Side-chain choices for a nanobody against a peptidase M15A domain

How does a binder grip a surface made largely of loops, where exposed backbone and charges of both signs lie among prolines and aromatic rings? Covering the nonpolar groups is favorable, but every polar group buried along the way loses water and needs a new partner.

That is the problem posed by our target, a peptidase M15A C-terminal domain-containing protein. All structures and binding effects here are inferred by computation, not observed in experiments.

The target sequence is: MKYFSTFEFDSPDSPGSGMKMDLGFLKMLDKAREVADIPFVITSGYRTPQYNDRVGGVDGSAHTRGFAADIACRDSVSRYNIIKSLQVAGFTRIGIASTFIHVDNDPDKPQEVIWVY

The starting nanobody is: QWQLVESGGGLVQAGGSLRLSCTASGFTVSSYAFGWYRQTAGNEREWVAFINSDDDIGYADSVKGRFTISRDNAKNTVYLQMNSLKPEDTAVYYCATKLPSEDHPYQWKTYWGQGTPVTVSS

The predicted pose of the binder on its target:
Amino acid sequence: MKYFSTFEFDSPDSPGSGMKMDLGFLKMLDKAREVADIPFVITSGYRTPQYNDRVGGVDGSAHTRGFAADIACRDSVSRYNIIKSLQVAGFTRIGIASTFIHVDNDPDKPQEVIWVY
Amino acid sequence: QWQLVESGGGLVQAGGSLRLSCTASGFTVSSYAFGWYRQTAGNEREWVAFINSDDDIGYADSVKGRFTISRDNAKNTVYLQMNSLKPEDTAVYYCATKLPSEDHPYQWKTYWGQGTPVTVSS
Repeated sequence: MKYFSTFEFDSPDSPGSGMKMDLGFLKMLDKAREVADIPFVITSGYRTPQYNDRVGGVDGSAHTRGFAADIACRDSVSRYNIIKSLQVAGFTRIGIASTFIHVDNDPDKPQEVIWVY
Repeated sequence: QWQLVESGGGLVQAGGSLRLSCTASGFTVSSYAFGWYRQTAGNEREWVAFINSDDDIGYADSVKGRFTISRDNAKNTVYLQMNSLKPEDTAVYYCATKLPSEDHPYQWKTYWGQGTPVTVSS
């Protein structure tokens, strides 16, 4: 990866677990970061099933299979740039929150969707 | 303010030993998972070892049997004992933890120490 190290995606309860991220997902995210030309601050990446349960995550979360990341985002300009860049990189699943953007390429979930939290 | 400070790095001959320390201030080391990472110039940081709040421990294959991670709750410090050091272990060593974000219960923020250099001469 050009812009990320696997440790950025570690589950908080399991340092080193970012090695469980899907390589295809990471390559696509790296492309999105290059297109956006701004830092992506990862605020959630891989989650162990135990950590996911502890924080109230849903069963079958893309985070528990290494297909997802949350990117810090608090302003309208950055939000637009990140969403555009994720789409250019080929992502078709994007969730929008007031303080972050969720992205995943989980093949087992509905495609071509954008949702709000 | 929350801080991590590494110490104990230095120059050592191959086959030697060093003990690295990571001292936390502003939070309790027993409540969170800690990782040791290392980095050489031009490369990404490589995970080395972890200890979590349940006392589970893991090591990278390259250091198994030579390195030992431990925690002293009274001193609020995580240690990395490095034995049988090789020139390939030369790197800057960092400790890190992820703490809950203020903004969302599912979010975290990563905290790093400043790093402590280790040089292993042949």

Numbering runs sequentially along each chain, without an antibody scheme. Mutations are always in the nanobody, and each variant is compared with the parent, the best design so far.

We begin with F34->V in CDR1 and W108->Y in CDR3. F34 only grazes target P15, while W108 lies against target P12, T43, S44, G45 and Y51. The variant outperforms the start in silico and becomes the parent. Y108 keeps a main-chain hydrogen bond to target T43 and adds bonds to the backbone of target E8 and G45. Its hydroxyl plausibly suits this polar recess, though V34, still at the margin, may contribute.

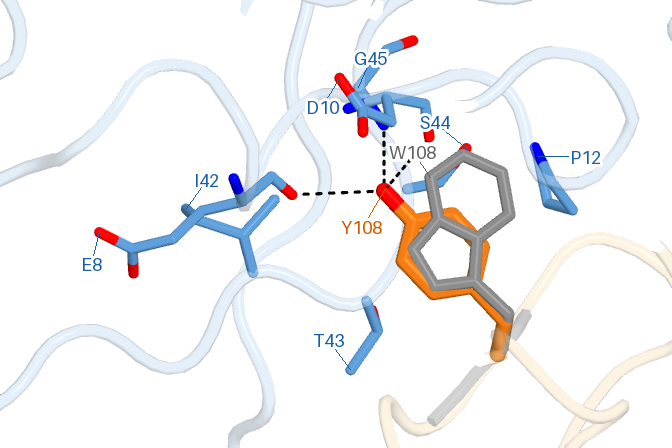
W108->Y near target E8, P12, T43 and G45, with the old side chain gray, the new one orange and target residues blue. Each close-up shows one of several predicted models, with close polar atoms joined by dashes; the discussion ignores those that don't recur across predictions.

Next come Y106->L and Y108->N, both in CDR3. Y106 rests on target R47, V55, G56 and G57, bonding to the G56 backbone, and Y108 holds the bonds just described. Predicted affinity is higher, so both mutations carry forward. L106 retains target R47, V55 and G57, while N108 keeps target P12 and the T43 backbone bond and hydrogen-bonds to target Y51. That new partner may offset the lost ring.

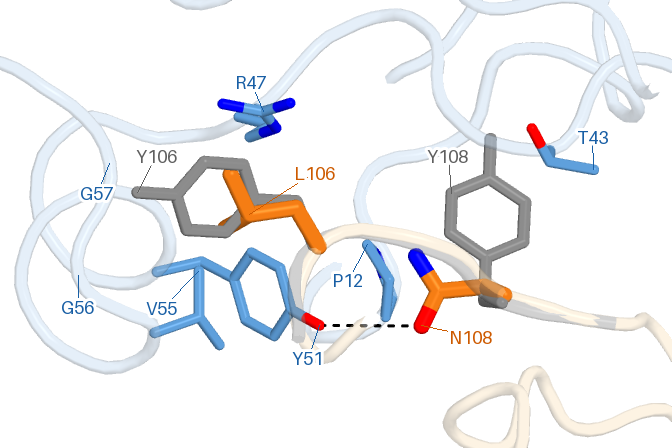
Y106->L and Y108->N with target P12, T43, R47, Y51 and V55.

Now take G35->D in CDR1 with N108->D. G35 is in faint contact with target P15, and N108 bonds to target Y51. This variant is far inferior by the score, and no reliable pose emerges. Burying two new carboxylates near an acidic target loop could be costly.

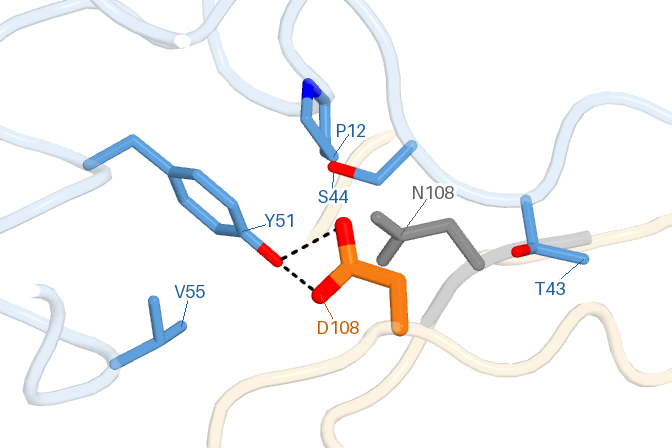
N108->D beside target P12, T43 and Y51.

L106->D and N108->M replace the leucine on target R47, V55 and G57 and the amide bonded to target Y51. Predicted affinity is much lower, and the parent stays. The complex cannot be modelled with confidence, though methionine would presumably forfeit the amide's hydrogen bond.

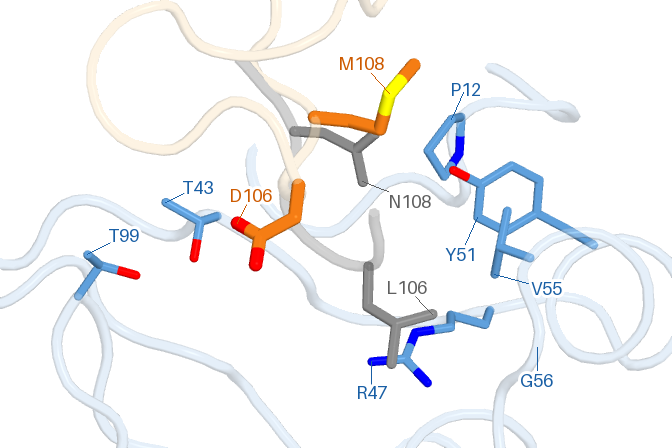
L106->D and N108->M laid onto the parent's pose, near target P12, R47, Y51 and V55.

V34->Y and P105->V alter CDR1 and CDR3 residues that merely brush target P15 and V55, respectively. The pair underperforms badly in silico, with no dependable placement. Such light contacts do not explain the loss; a change in loop shape might.

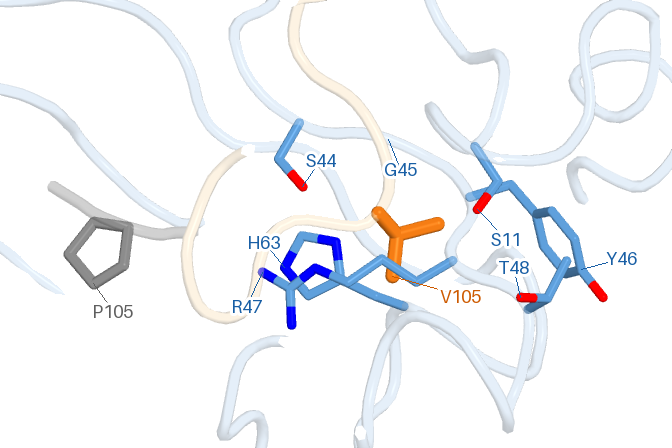
P105->V overlaid on the parent's pose, with target S44, G45, Y46 and R47.

Consider F50->W in CDR2 with K98->Y in CDR3. F50 sits against target P15, and K98 against target D10 and P12. By the score, the result is greatly inferior. Its geometry is uncertain, but added bulk and the removal of a positive charge near target D10 are both possible causes.

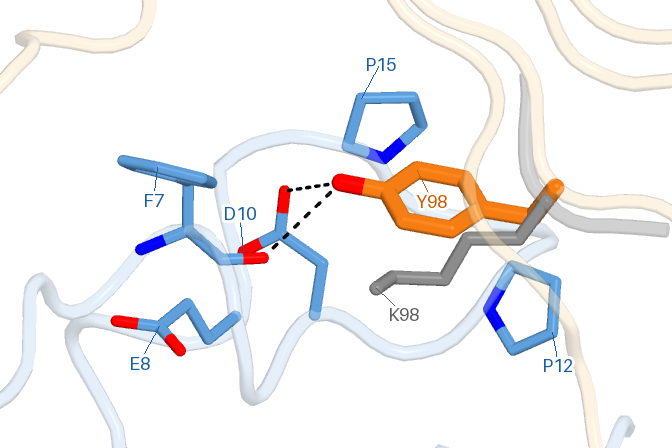
K98->Y among target F7, E8, D10, P12 and P15.

A33->H changes a CDR1 residue nestled against target D13 and P15, while N108->L changes the partner of target Y51. Predicted affinity is again far lower, and no trustworthy pose is found. Histidine may crowd the target loop, and leucine's side chain cannot hydrogen-bond.

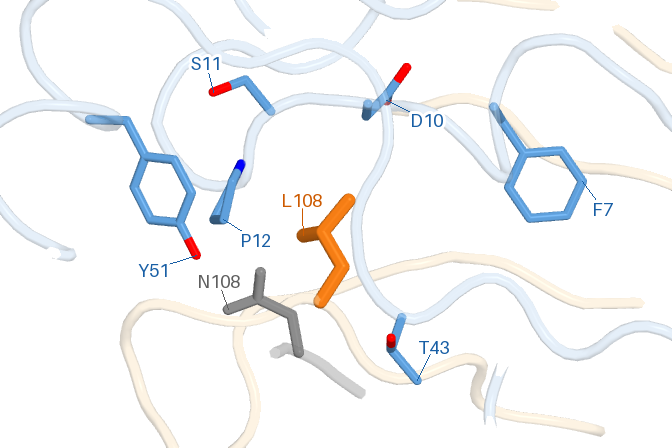
N108->L near target D10, P12, T43 and Y51.

Now L106->D is paired with N108->Y. In the parent, L106 leans on target R47, V55 and G57, and N108 meets target P12, T43 and Y51. This variant is superior by the score and becomes the parent. D106 forms a salt bridge with target R47 and still touches V55, although it lies near the like charge of target D70. Y108 regains its bonds to the target backbone at E8 and G45 and contacts P12, I42, T43 and S44. Elsewhere, nanobody D103 loses contact with target T99.

Two comparisons help here. This design differs from the first variant only by aspartate for tyrosine at 106, so that exchange is favorable, probably through the salt bridge. It differs from the D106 and M108 variant only at 108, so in this setting the predictions strongly prefer tyrosine to methionine.

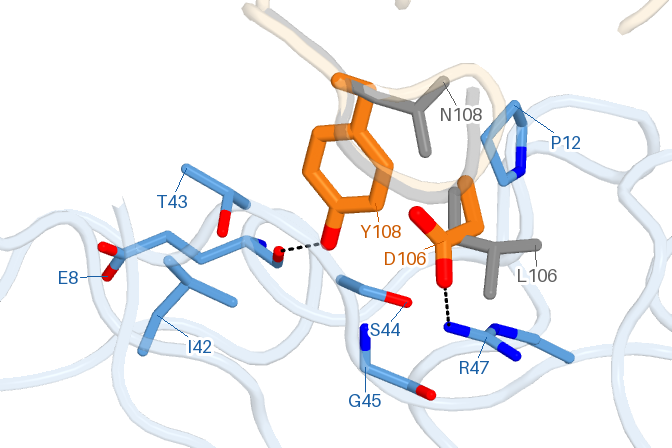
L106->D and N108->Y with target E8, P12, T43, G45 and R47.

From the new parent come F50->W and Y108->N. F50 covers target S14 and P15, and Y108 links target E8 and G45. The variant underperforms heavily in silico and lacks a credible pose. Asparagine was tolerated earlier, so suspicion falls on tryptophan, although N108 then had leucine at 106.

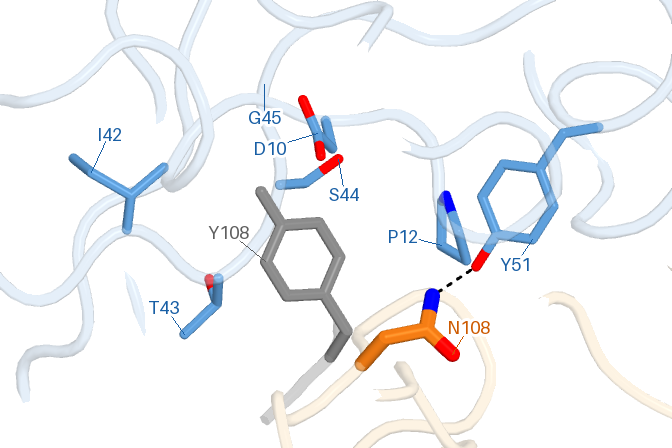
Y108->N beside target P12, T43, G45 and Y51.

G35->R acts at the fringe of target P15, and D103->S replaces a CDR3 residue salt-bridged to target R74. Predicted affinity is sharply lower, with the binding mode unresolved. Arginine may not fit where glycine sat, or the missing ion pair may matter.

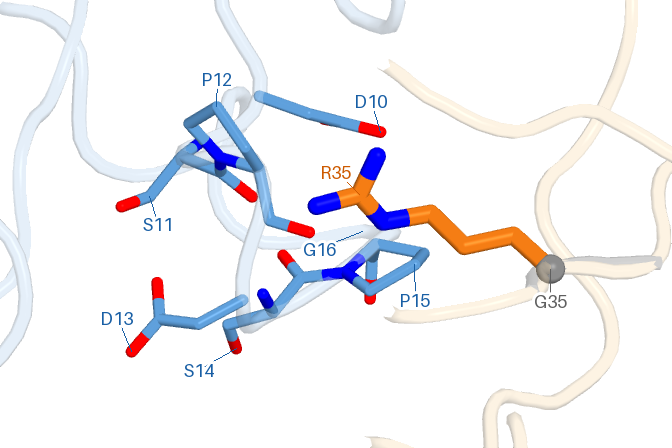
G35->R placed on the parent's pose, along target D10 through G16.

With V34->W and N52->Y, we change a residue that skims target P15 and a CDR2 amide bonded to the backbone of target D13. The combination is far inferior by the score. No convincing complex results, perhaps because the large rings distort the nanobody's loops.

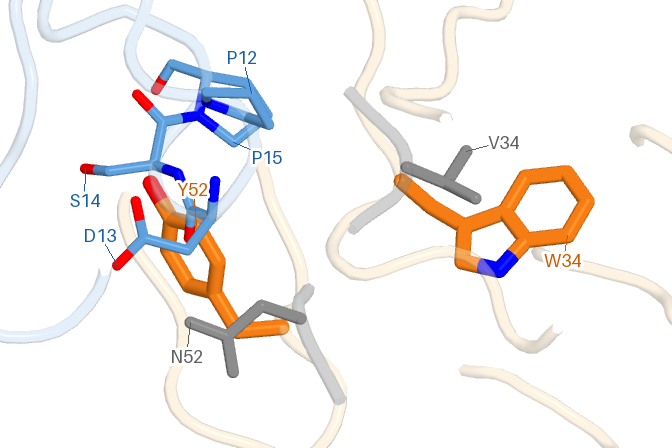
V34->W and N52->Y superposed on the parent's pose, facing target P12 through P15.

K98->F and Y108->W both replace hydrogen-bonding residues: K98 reaches the target backbone at F7, and Y108 at E8 and G45. In silico, this pair underperforms by a wide margin and cannot be placed reliably. The starting design accommodated W108, which hints that losing lysine matters, without isolating it.

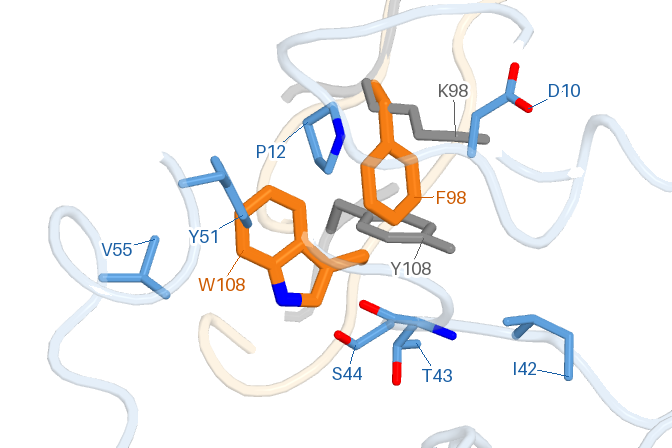
K98->F and Y108->W set onto the parent's pose, near target D10, P12, T43 and Y51.

Then we have V34->L, at the edge of target P15, and Y108->D, replacing the ring on target P12, I42, T43 and S44. Predicted affinity is much lower, and the pose is in doubt. A short carboxylate seems poorly suited to a recess beside target D10, though leucine may share the blame.

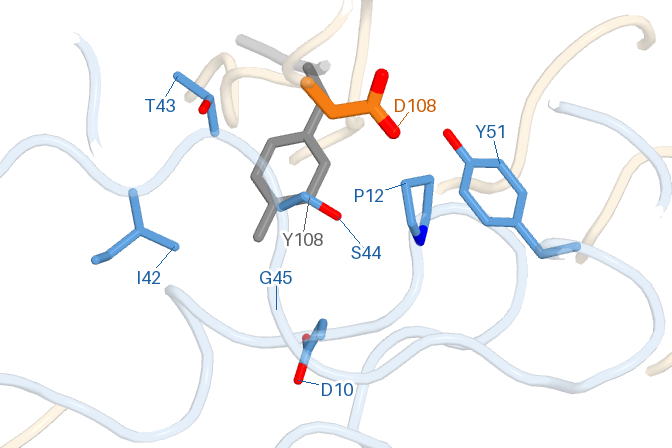
Y108->D laid over the parent's pose, with target D10, P12, T43 and G45.

G35->Y and Y108->L exchange the glycine just within reach of target P15 and the tyrosine bonded to target E8 and G45. The variant proves greatly inferior by the score, with no well-defined arrangement. Crowding at 35 and lost hydrogen bonds at 108 are both reasonable explanations.

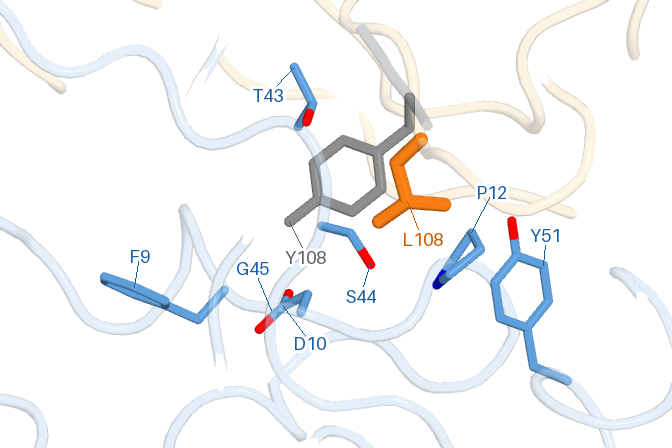
Y108->L among target F9, P12, T43, G45 and Y51.

Q107->S and Y108->F trim neighbors in CDR3. Q107 hydrogen-bonds to target T43 and D70 and touches target F100, while Y108 offers its hydroxyl to the target backbone. Predicted affinity is far lower. S107 now only touches target T43, and F108 only target P12, with their hydrogen bonds gone. Nanobody E44, R45 and H104 lose packing against target S5, F7 and F100, respectively, while nanobody H104 gains target A72 and nanobody T110 gains target F7. Together, the two polar side chains probably help seat the whole interface.

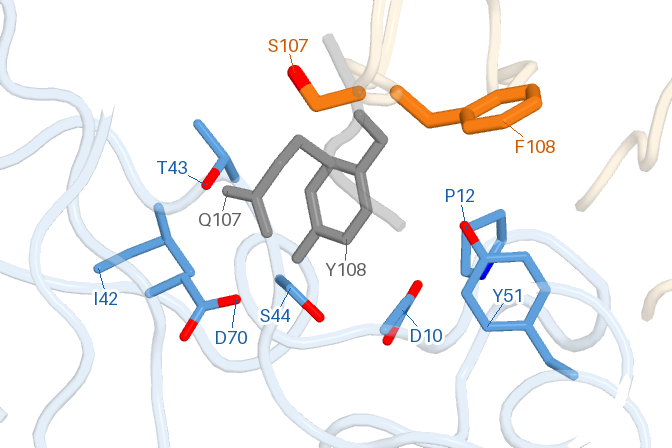
Q107->S and Y108->F with target P12, T43, Y51 and D70.

N52->R and Y108->T replace the side chains bonded to the target backbone at D13 and at E8 and G45. The variant underperforms severely in silico, leaving no firm pose to inspect. Arginine may be too long, and threonine too short, to restore those bonds.

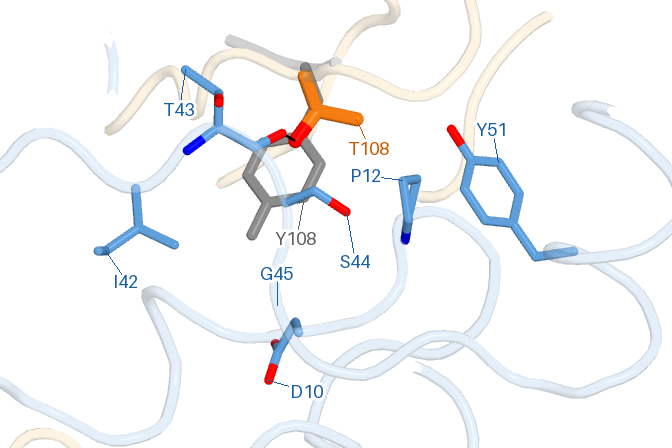
Y108->T beside target P12, I42, T43 and G45.

The best design overall is therefore the eighth variant, carrying F34->V, Y106->D and W108->Y relative to the start. Its predicted affinity is far higher than the start's, and its interface is modelled with confidence.

Its sequence is: QWQLVESGGGLVQAGGSLRLSCTASGFTVSSYAVGWYRQTAGNEREWVAFINSDDDIGYADSVKGRFTISRDNAKNTVYLQMNSLKPEDTAVYYCATKLPSEDHPDQYKTYWGQGTPVTVSS

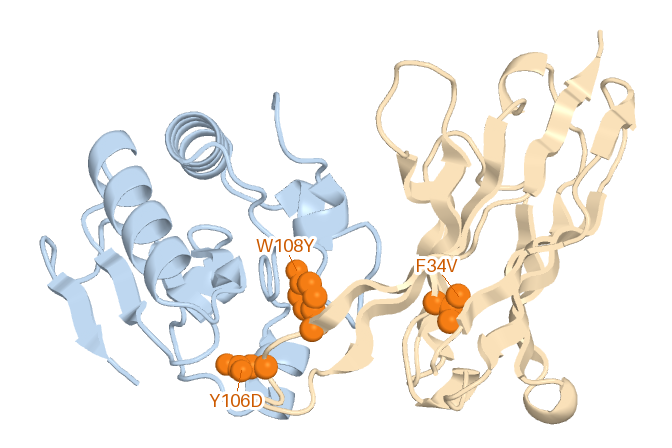
The final complex, with the target pale blue, the nanobody pale orange and side chains that differ from the start as orange spheres.

So what does this target want? The predictions favor a CDR3 that supplies polar partners: tyrosine at 108 for the exposed target backbone, glutamine at 107 for target T43 and D70, aspartates at 103 and 106 for target R74 and R47, and lysine at 98 near target F7 and D10. Around these, nanobody Y37, R45 and W112 cover target F7, and nanobody A33, W47 and F50 surround target P15. Nanobody N52 bonds to the backbone of target D13, and nanobody D54 pairs with target R54.

The predictions disfavor larger side chains at nanobody positions 33 to 35, 50 and 52, aromatic rings at 98, and purely nonpolar or acidic residues at 108. Because the mutations come in pairs, most of these cautions remain inferences. The favored pattern is a compact CDR1, charges matched to the target's arginines, and hydrogen-bonding groups long enough to reach its backbone.